The target was a SnoaL-like domain-containing protein from Sphaerobacter.

Target sequence: MAAIDLAREYISRVNGRDGSGAAALFAQDGEIIAPVGRVYRGWDAIAAFIEAAPPATTAQIAERTMGTHRVVLHGVVQTPRFAPAQIEWIFDVDGDRIRRLTINHLRD

Starting antibody Fv, with the heavy chain (HC) and light chain (LC) each numbered sequentially: VH: EVQLVQSGAEVKKPGSSVKVSCKASGGSLISSDTNWVRQAPGQGLEWMGGILVVYDITNYAQKFQGRVTITADESTSTAYMELSSLRSEDTAVYFCARSTEKNLDALDIWGQGTMVTVSS VL: QSVLTQPPSASGTPGLRVTISCSGSSSIIGDNDVNWYQHLPGTAPKLLIHSNNKRASGVPDRFSGSKSGTSASLAISGLQSEDEADYYCAAIDSKTSGEVFGGGTKLTVL

The predicted pose of the binder on its target:
Amino acid sequence: MAAIDLAREYISRVNGRDGSGAAALFAQDGEIIAPVGRVYRGWDAIAAFIEAAPPATTAQIAERTMGTHRVVLHGVVQTPRFAPAQIEWIFDVDGDRIRRLTINHLRD
Amino acid sequence: EVQLVQSGAEVKKPGSSVKVSCKASGGSLISSDTNWVRQAPGQGLEWMGGILVVYDITNYAQKFQGRVTITADESTSTAYMELSSLRSEDTAVYFCARSTEKNLDALDIWGQGTMVTVSS
Amino acid sequence: QSVLTQPPSASGTPGLRVTISCSGSSSIIGDNDVNWYQHLPGTAPKLLIHSNNKRASGVPDRFSGSKSGTSASLAISGLQSEDEADYYCAAIDSKTSGEVFGGGTKLTVL
Repeated sequence: MAAIDLAREYISRVNGRDGSGAAALFAQDGEIIAPVGRVYRGWDAIAAFIEAAPPATTAQIAERTMGTHRVVLHGVVQTPRFAPAQIEWIFDVDGDRIRRLTINHLRD
Repeated sequence: EVQLVQSGAEVKKPGSSVKVSCKASGGSLISSDTNWVRQAPGQGLEWMGGILVVYDITNYAQKFQGRVTITADESTSTAYMELSSLRSEDTAVYFCARSTEKNLDALDIWGQGTMVTVSS
Repeated sequence: QSVLTQPPSASGTPGLRVTISCSGSSSIIGDNDVNWYQHLPGTAPKLLIHSNNKRASGVPDRFSGSKSGTSASLAISGLQSEDEADYYCAAIDSKTSGEVFGGGTKLTVL
């Protein structure tokens, strides 16, 4: 699976509320770095984090591939009671698995 | 099933601050949103604000802007609401509430409420 | 007062039907889904209706909701004495991105 395909599959499984399926895209010791540096390591922690997160909205997602190992997604997340938020997802890929996903809130 | 358990009742003096906790229990992480709603004696329900931890987003009702701070500690599955510069009209029962993953626009899980009394 | 307007009180006869109205603006009820809450004194609020007309889990089907334009309505058929409570509509206000509760309706069953 190319890095961009893993990134797209992550978003699709999160939007489908498939927390364990999205976590399976990660290496066994893979991690999510949530905003302000909170870290979720391993499949169980990643699945729990994903199941707690709302699906990304269908608002525009810009994609940028940086070599074969990194993908950056930018999107706008809209949820009830919150203003639209610009979010950056940075996928660092090793082989056919996500090693690290960094999630940033882009404040502007 | 997730339960929200709040800290106990508090009596405060005008001008001070109060910090109410809301712990999610039942083996679940704190939800993607946690909201705070209050009811003063003889008054209706009033939304104060909420937090969406996964994206580090807060939103506060205009009435409370500048006096309320909502935070969360993911390691303890606990959300907090701090209200500063307390006045007698802040005497109320304070509830935390959250939506389920399927219905993000409705509050279907509620804490038991925390009575805060502000007396001169 | 509240930007969502409810009658402050309503009454109904056991076994009959009562409705509770909720009026707002295009930026609130027009644009956004309406939720309804039941609140018994001394307890936490309970979600009755979400997404305008969908019953929350465990809510009897004698409770129903509707929305038309900038108005919403909660209907209770087969009214029972335990339905005496305060009832609140709620929705997001697109202008502020915040949630708004109606002023509440005290329902009395006579």

All structures and effects described here were computed rather than measured, and real binding may differ.

The first variant combined HC D56V with LC S97I, and computed binding went up. In CDR-H2, HC D56 had formed a salt bridge with target R107 and backbone hydrogen bonds to target H105 and R107, whereas valine only grazed these residues. In CDR-L3, LC S97 had rested against target F82, and isoleucine reached target R81 as well. The added packing may have outweighed the lost polar contacts, although neither mutation was tested alone. This variant became the reference.

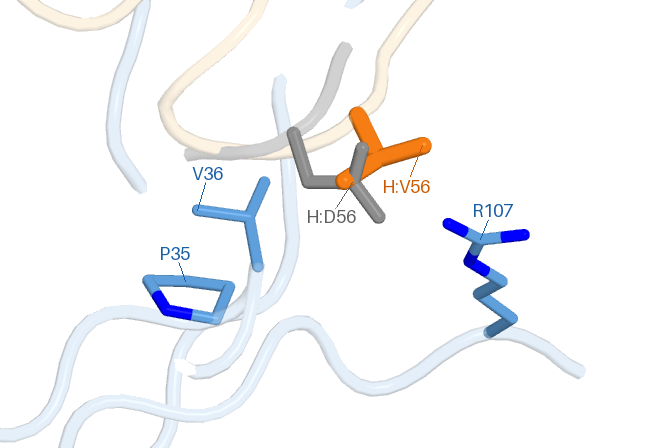
HC D56V beside target P35, V36 and R107, with the old side chain in gray, the new one in orange and target residues in blue. These views use one predicted model apiece and draw its polar contacts as dashes; the description keeps to bonds found in a majority of the models.

HC S32R with LC E99R gave a large predicted loss. HC S32 had only brushed target A52, but LC E99 had formed a salt bridge with target R81. The variant could not be placed reliably on the target, so its contacts were unknown. Repulsion between LC R99 and target R81 was one plausible cause, and crowding by HC R32 another.

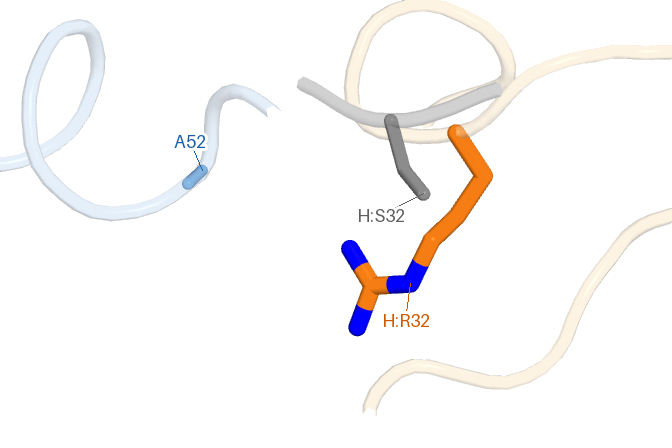
HC S32R near target A52.

HC E101A with LC I97Y left computed binding about the same. In CDR-H3, HC E101 had lightly touched target R17 and E51, and the alanine made a backbone hydrogen bond to target R17. LC Y97 spread across target F82, A83 and P84, and exchanged packing on target R81 for a hydrogen bond between backbones. These new contacts brought no net advantage, and the reference was kept.

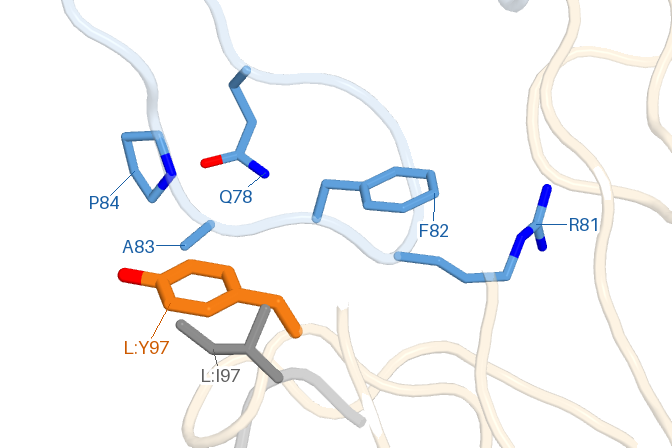
LC I97Y with target Q78, R81, F82, A83 and P84.

HC Y55S was strongly disfavored by the calculation. This CDR-H2 tyrosine had packed against V77 and I87 on the target's strands and made a backbone hydrogen bond to target H105. With serine, no dependable binding arrangement emerged. So small a side chain probably could not fill the hydrophobic space occupied by the ring, suggesting that the tyrosine served as an anchor.

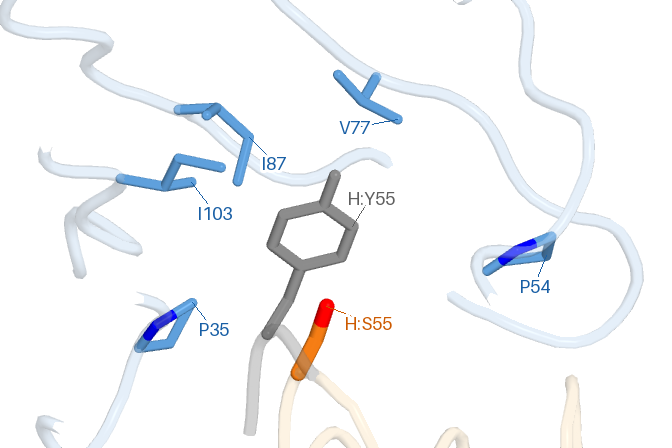
HC Y55S among target P35, P54, V77, I87 and I103.

With HC I51W and LC I97E, computed binding went down. HC position 51 remained in marginal contact with target F82 despite its larger side chain. LC E97 lay against target A83, giving up the isoleucine's packing on target R81 and F82. Elsewhere, HC N35 gained contact with target R81 and HC E74 lost target V36. A carboxylate was probably a poor substitute for a nonpolar group beside the phenylalanine, though the tryptophan could also have contributed.

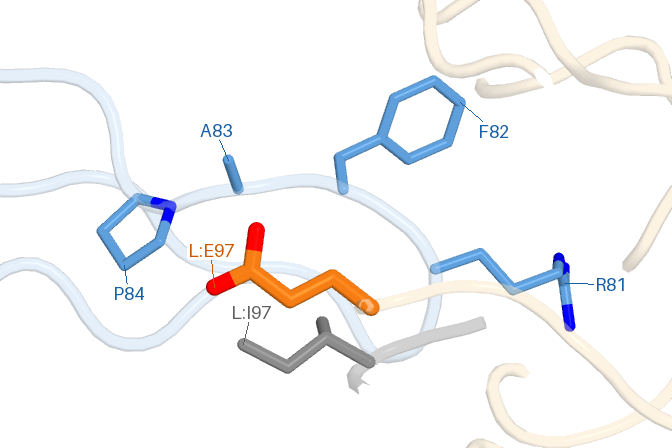
LC I97E alongside target R81, F82, A83 and P84.

HC N59K produced a predicted loss. The CDR-H2 asparagine had hydrogen bonded to the backbone of target R81 and packed against target R81 and F82. Lysine retained only the contact with target F82, and several contacts elsewhere disappeared, including that of HC D105 with target P80. A short, neutral amide seemed better suited to meeting this backbone than a long side chain bringing positive charge near an arginine.

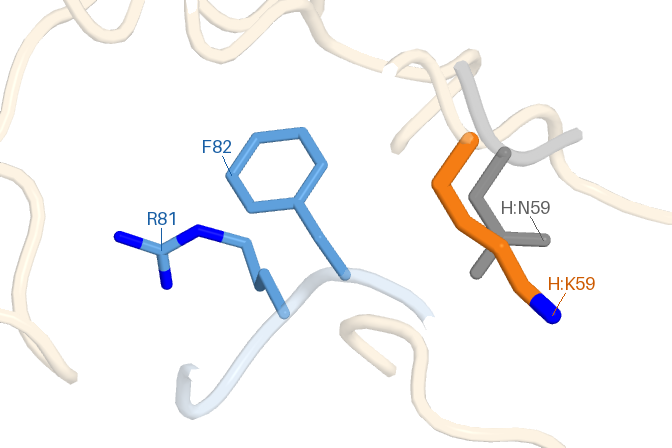
HC N59K next to target R81 and F82.

HC S31L made no appreciable difference to the calculation. The CDR-H1 serine had sat against A52 in a target helix, while leucine found no consistent partner, and HC L52 lost contact with target T79. Both contacts appeared dispensable, but the mutation offered no benefit and was not carried forward.

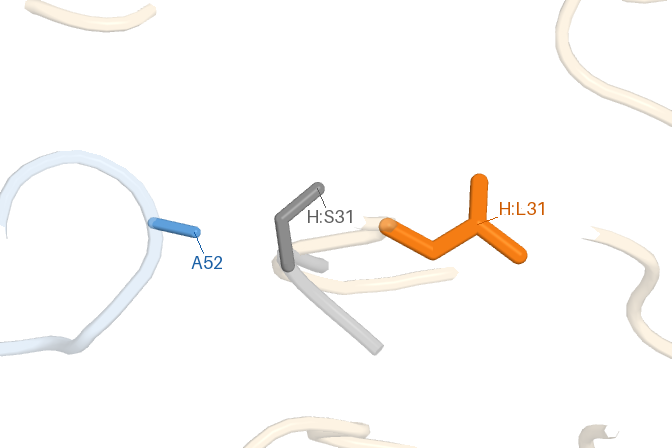
HC S31L beside target A52.

The combination of HC S31Y, HC L104V and LC E99Q was disfavored by the calculation. HC Y31 reached target Y40 and F49 in addition to A52, and HC V104 kept the leucine's contacts while adding target P55. However, LC Q99 offered target R81 a hydrogen bond in place of a salt bridge, and HC Y55 lost contact with target V77. Weaker charge pairing may have cost more than the new packing supplied, but the three effects could not be separated.

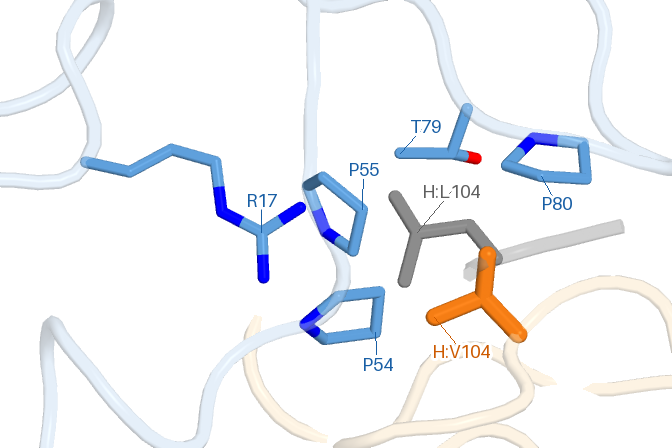
HC L104V with target R17, P54, P55, T79 and P80.

The combination of HC S32G, HC E101A and LC I97Y gave a large predicted gain. LC Y97 covered target R81, F82, A83 and P84, extending the isoleucine's footprint, while HC G32 and HC A101 only skimmed the target around A52. HC L104 gained contact with target T79, although some packing elsewhere was lost.

Because HC E101A with LC I97Y had been neutral on the same reference, HC S32G made the difference in this background. Its faint contacts did not explain why. Glycine may have let CDR-H1 adopt a better shape, and it may have needed the other two mutations to be useful. All three entered the new reference.

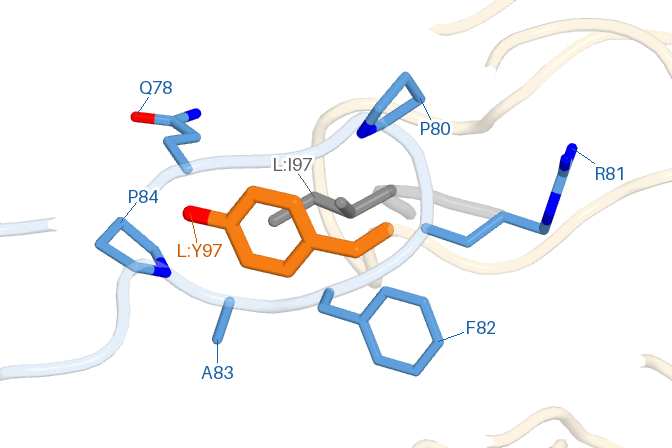
LC I97Y with target Q78, P80, R81, F82, A83 and P84.

HC I51R with HC S99Q sent computed binding sharply down. Before and after mutation, HC position 51 scarcely met target F82 and HC position 99 scarcely met target R81. Their neighbors changed more: HC N35 lost its hydrogen bond to target R81, and HC W47 no longer packed against that arginine. The longer side chains, one of them positively charged, may have disturbed the site that received it.

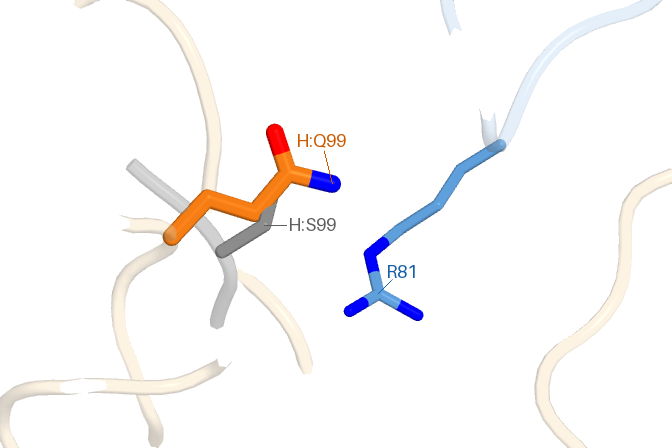
HC S99Q near target R81.

HC N35E was disfavored by the calculation. The CDR-H1 asparagine had hydrogen bonded to target R81. Glutamate lay against the arginine without forming a salt bridge, and HC W47 lost its contact with the same residue. An opposite charge was therefore not enough, perhaps because its geometry could not repay the cost of stripping water from a carboxylate.

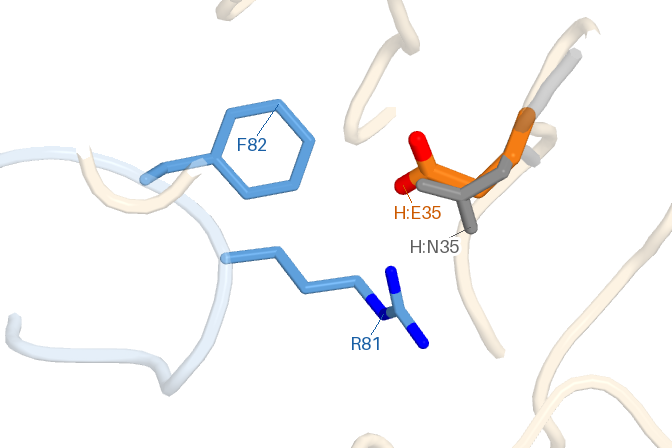
HC N35E beside target R81 and F82.

HC G50F was favored by the calculation. The CDR-H2 glycine had hardly reached target F82, whereas phenylalanine packed against both target R81 and F82. The ring probably filled unused space, offering a flat surface suited to arginine and aromatic side chains alike. Nearby contacts shifted too, with HC L52 regaining target P54 and HC V54 meeting target A52, while HC D33 left target F82. This variant became the reference.

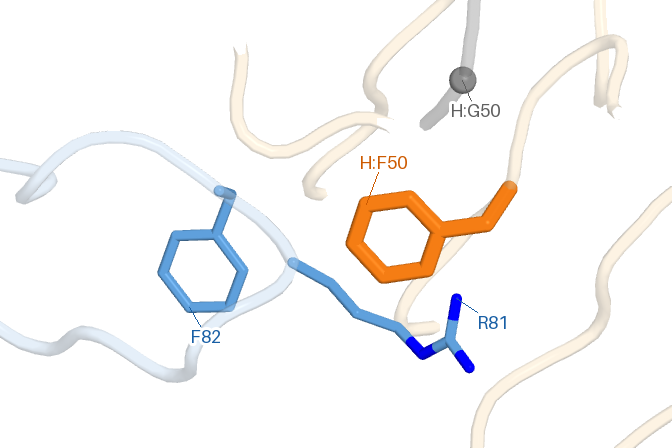
HC G50F beside target R81 and F82.

HC D33E, HC D105F and LC Y97N together caused a large predicted loss. All three original residues had faced one target loop: HC D33 brushed target R81, HC D105 made a backbone hydrogen bond to it, and LC Y97 covered target P80 through A83. The modelled complex was too uncertain to assign new contacts. Removing the tyrosine ring or adding bulk to CDR-H3 could each have spoiled the fit.

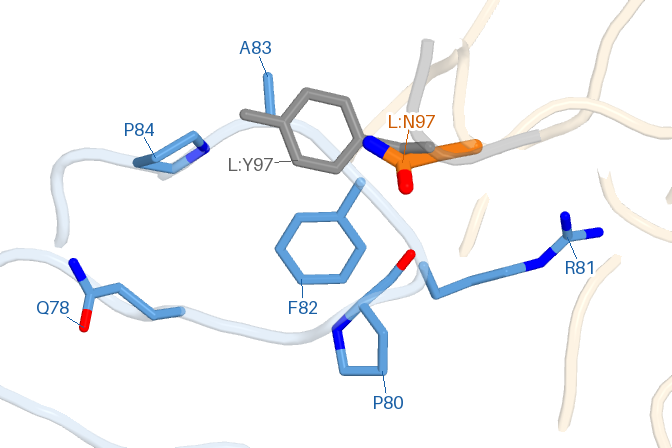
LC Y97N with target Q78, P80, R81, F82, A83 and P84.

With HC F50W, HC L52E and LC E99Q, computed binding fell steeply. In the reference, HC F50 had packed against target R81 and F82, HC L52 against target P54 and F82, and LC E99 had paired with the charge of target R81. No trustworthy placement was found for the variant. An oversized ring, a charge between nonpolar residues and a missing salt bridge were all possible causes.

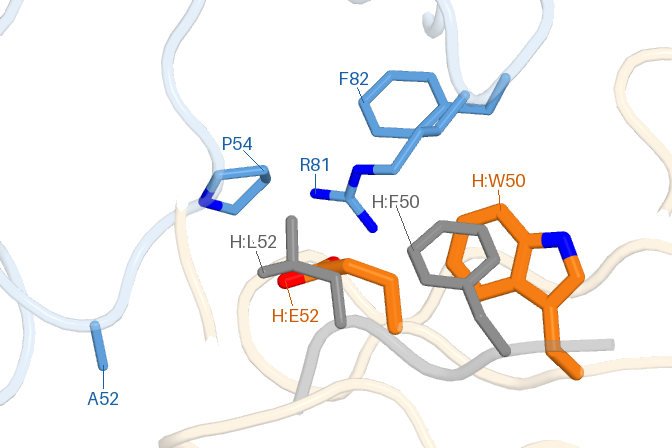
HC F50W and HC L52E among target A52, P54, R81 and F82.

HC Y55K with LC I92D was heavily disfavored by the calculation. HC Y55 had nestled among target F49, A53, P54, V77, I87 and I103 and hydrogen bonded to target W89, while LC I92 had rested on target P80 and R81. The variant's position on the target was unresolved. Both mutations put charge where largely nonpolar side chains had packed, and the result agreed with that of HC Y55S without isolating the lysine's effect.

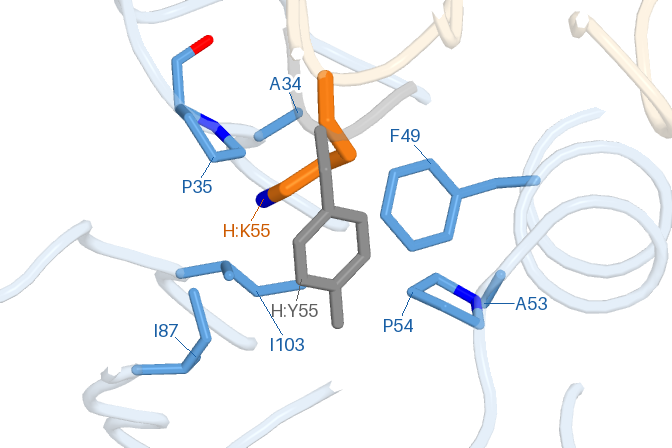
HC Y55K, laid onto the reference pose, with target A34, P35, F49, A53, P54, I87 and I103.

HC F50G with HC V56D, which restored two starting residues, gave a predicted loss. HC D56 recovered its salt bridge with target R107 and its backbone hydrogen bonds, but HC G50 gave up the ring's packing on target R81 and F82. The restored polar contacts apparently could not compensate, consistent with the earlier predicted gain from HC G50F alone.

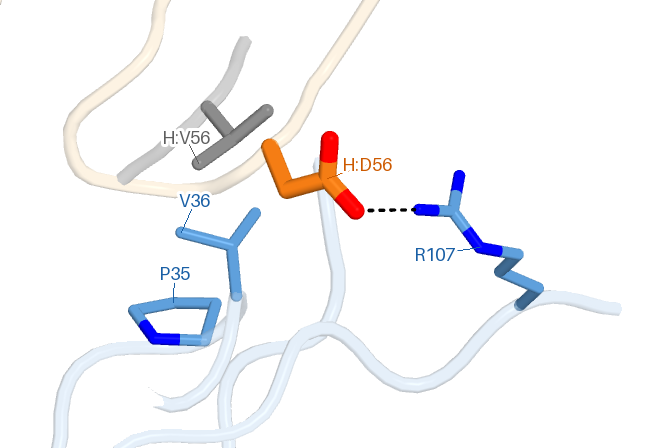
HC V56D beside target P35, V36 and R107.

The best design overall carried HC S32G, HC G50F, HC D56V, HC E101A and LC S97Y. The calculation strongly favored it over the starting design, and its interface was predicted with confidence.

Final sequence: VH: EVQLVQSGAEVKKPGSSVKVSCKASGGSLISGDTNWVRQAPGQGLEWMGFILVVYVITNYAQKFQGRVTITADESTSTAYMELSSLRSEDTAVYFCARSTAKNLDALDIWGQGTMVTVSS VL: QSVLTQPPSASGTPGLRVTISCSGSSSIIGDNDVNWYQHLPGTAPKLLIHSNNKRASGVPDRFSGSKSGTSASLAISGLQSEDEADYYCAAIDSKTYGEVFGGGTKLTVL

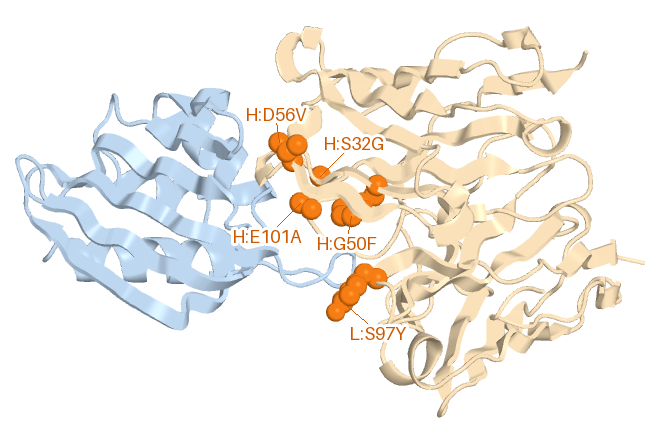
The whole final complex, with the target in pale blue, the binder in pale orange and side chains that differ from the start as orange spheres.

The predictions favored a binder that engaged two features of the target. One was the hydrophobic patch around target F49, V77, I87 and I103, occupied by the aromatic ring of HC Y55 with nonpolar HC L52 and HC V54 nearby. The other was the loop bearing target R81 and F82. Here the preferred arrangement had aromatic side chains at HC 50 and LC 97, an aliphatic one at LC 92, neutral amides at HC 35 and HC 59, and a carboxylate at LC 99, supported by backbone hydrogen bonds from CDR-H3. Glycine was favored at HC 32, at least alongside HC A101 and LC Y97, while a salt bridge from HC 56 was dispensable.

Single mutations argued against a small polar residue at HC 55, glutamate at HC 35 and lysine at HC 59. Combined mutations argued, less directly, against removing the negative charge at LC 99, enlarging HC 32 or HC 51, and placing charges at HC 52, LC 92 or LC 97. Overall, the calculation favored enclosing target R81 and F82 with well-fitted rings while preserving the arginine's polar partners.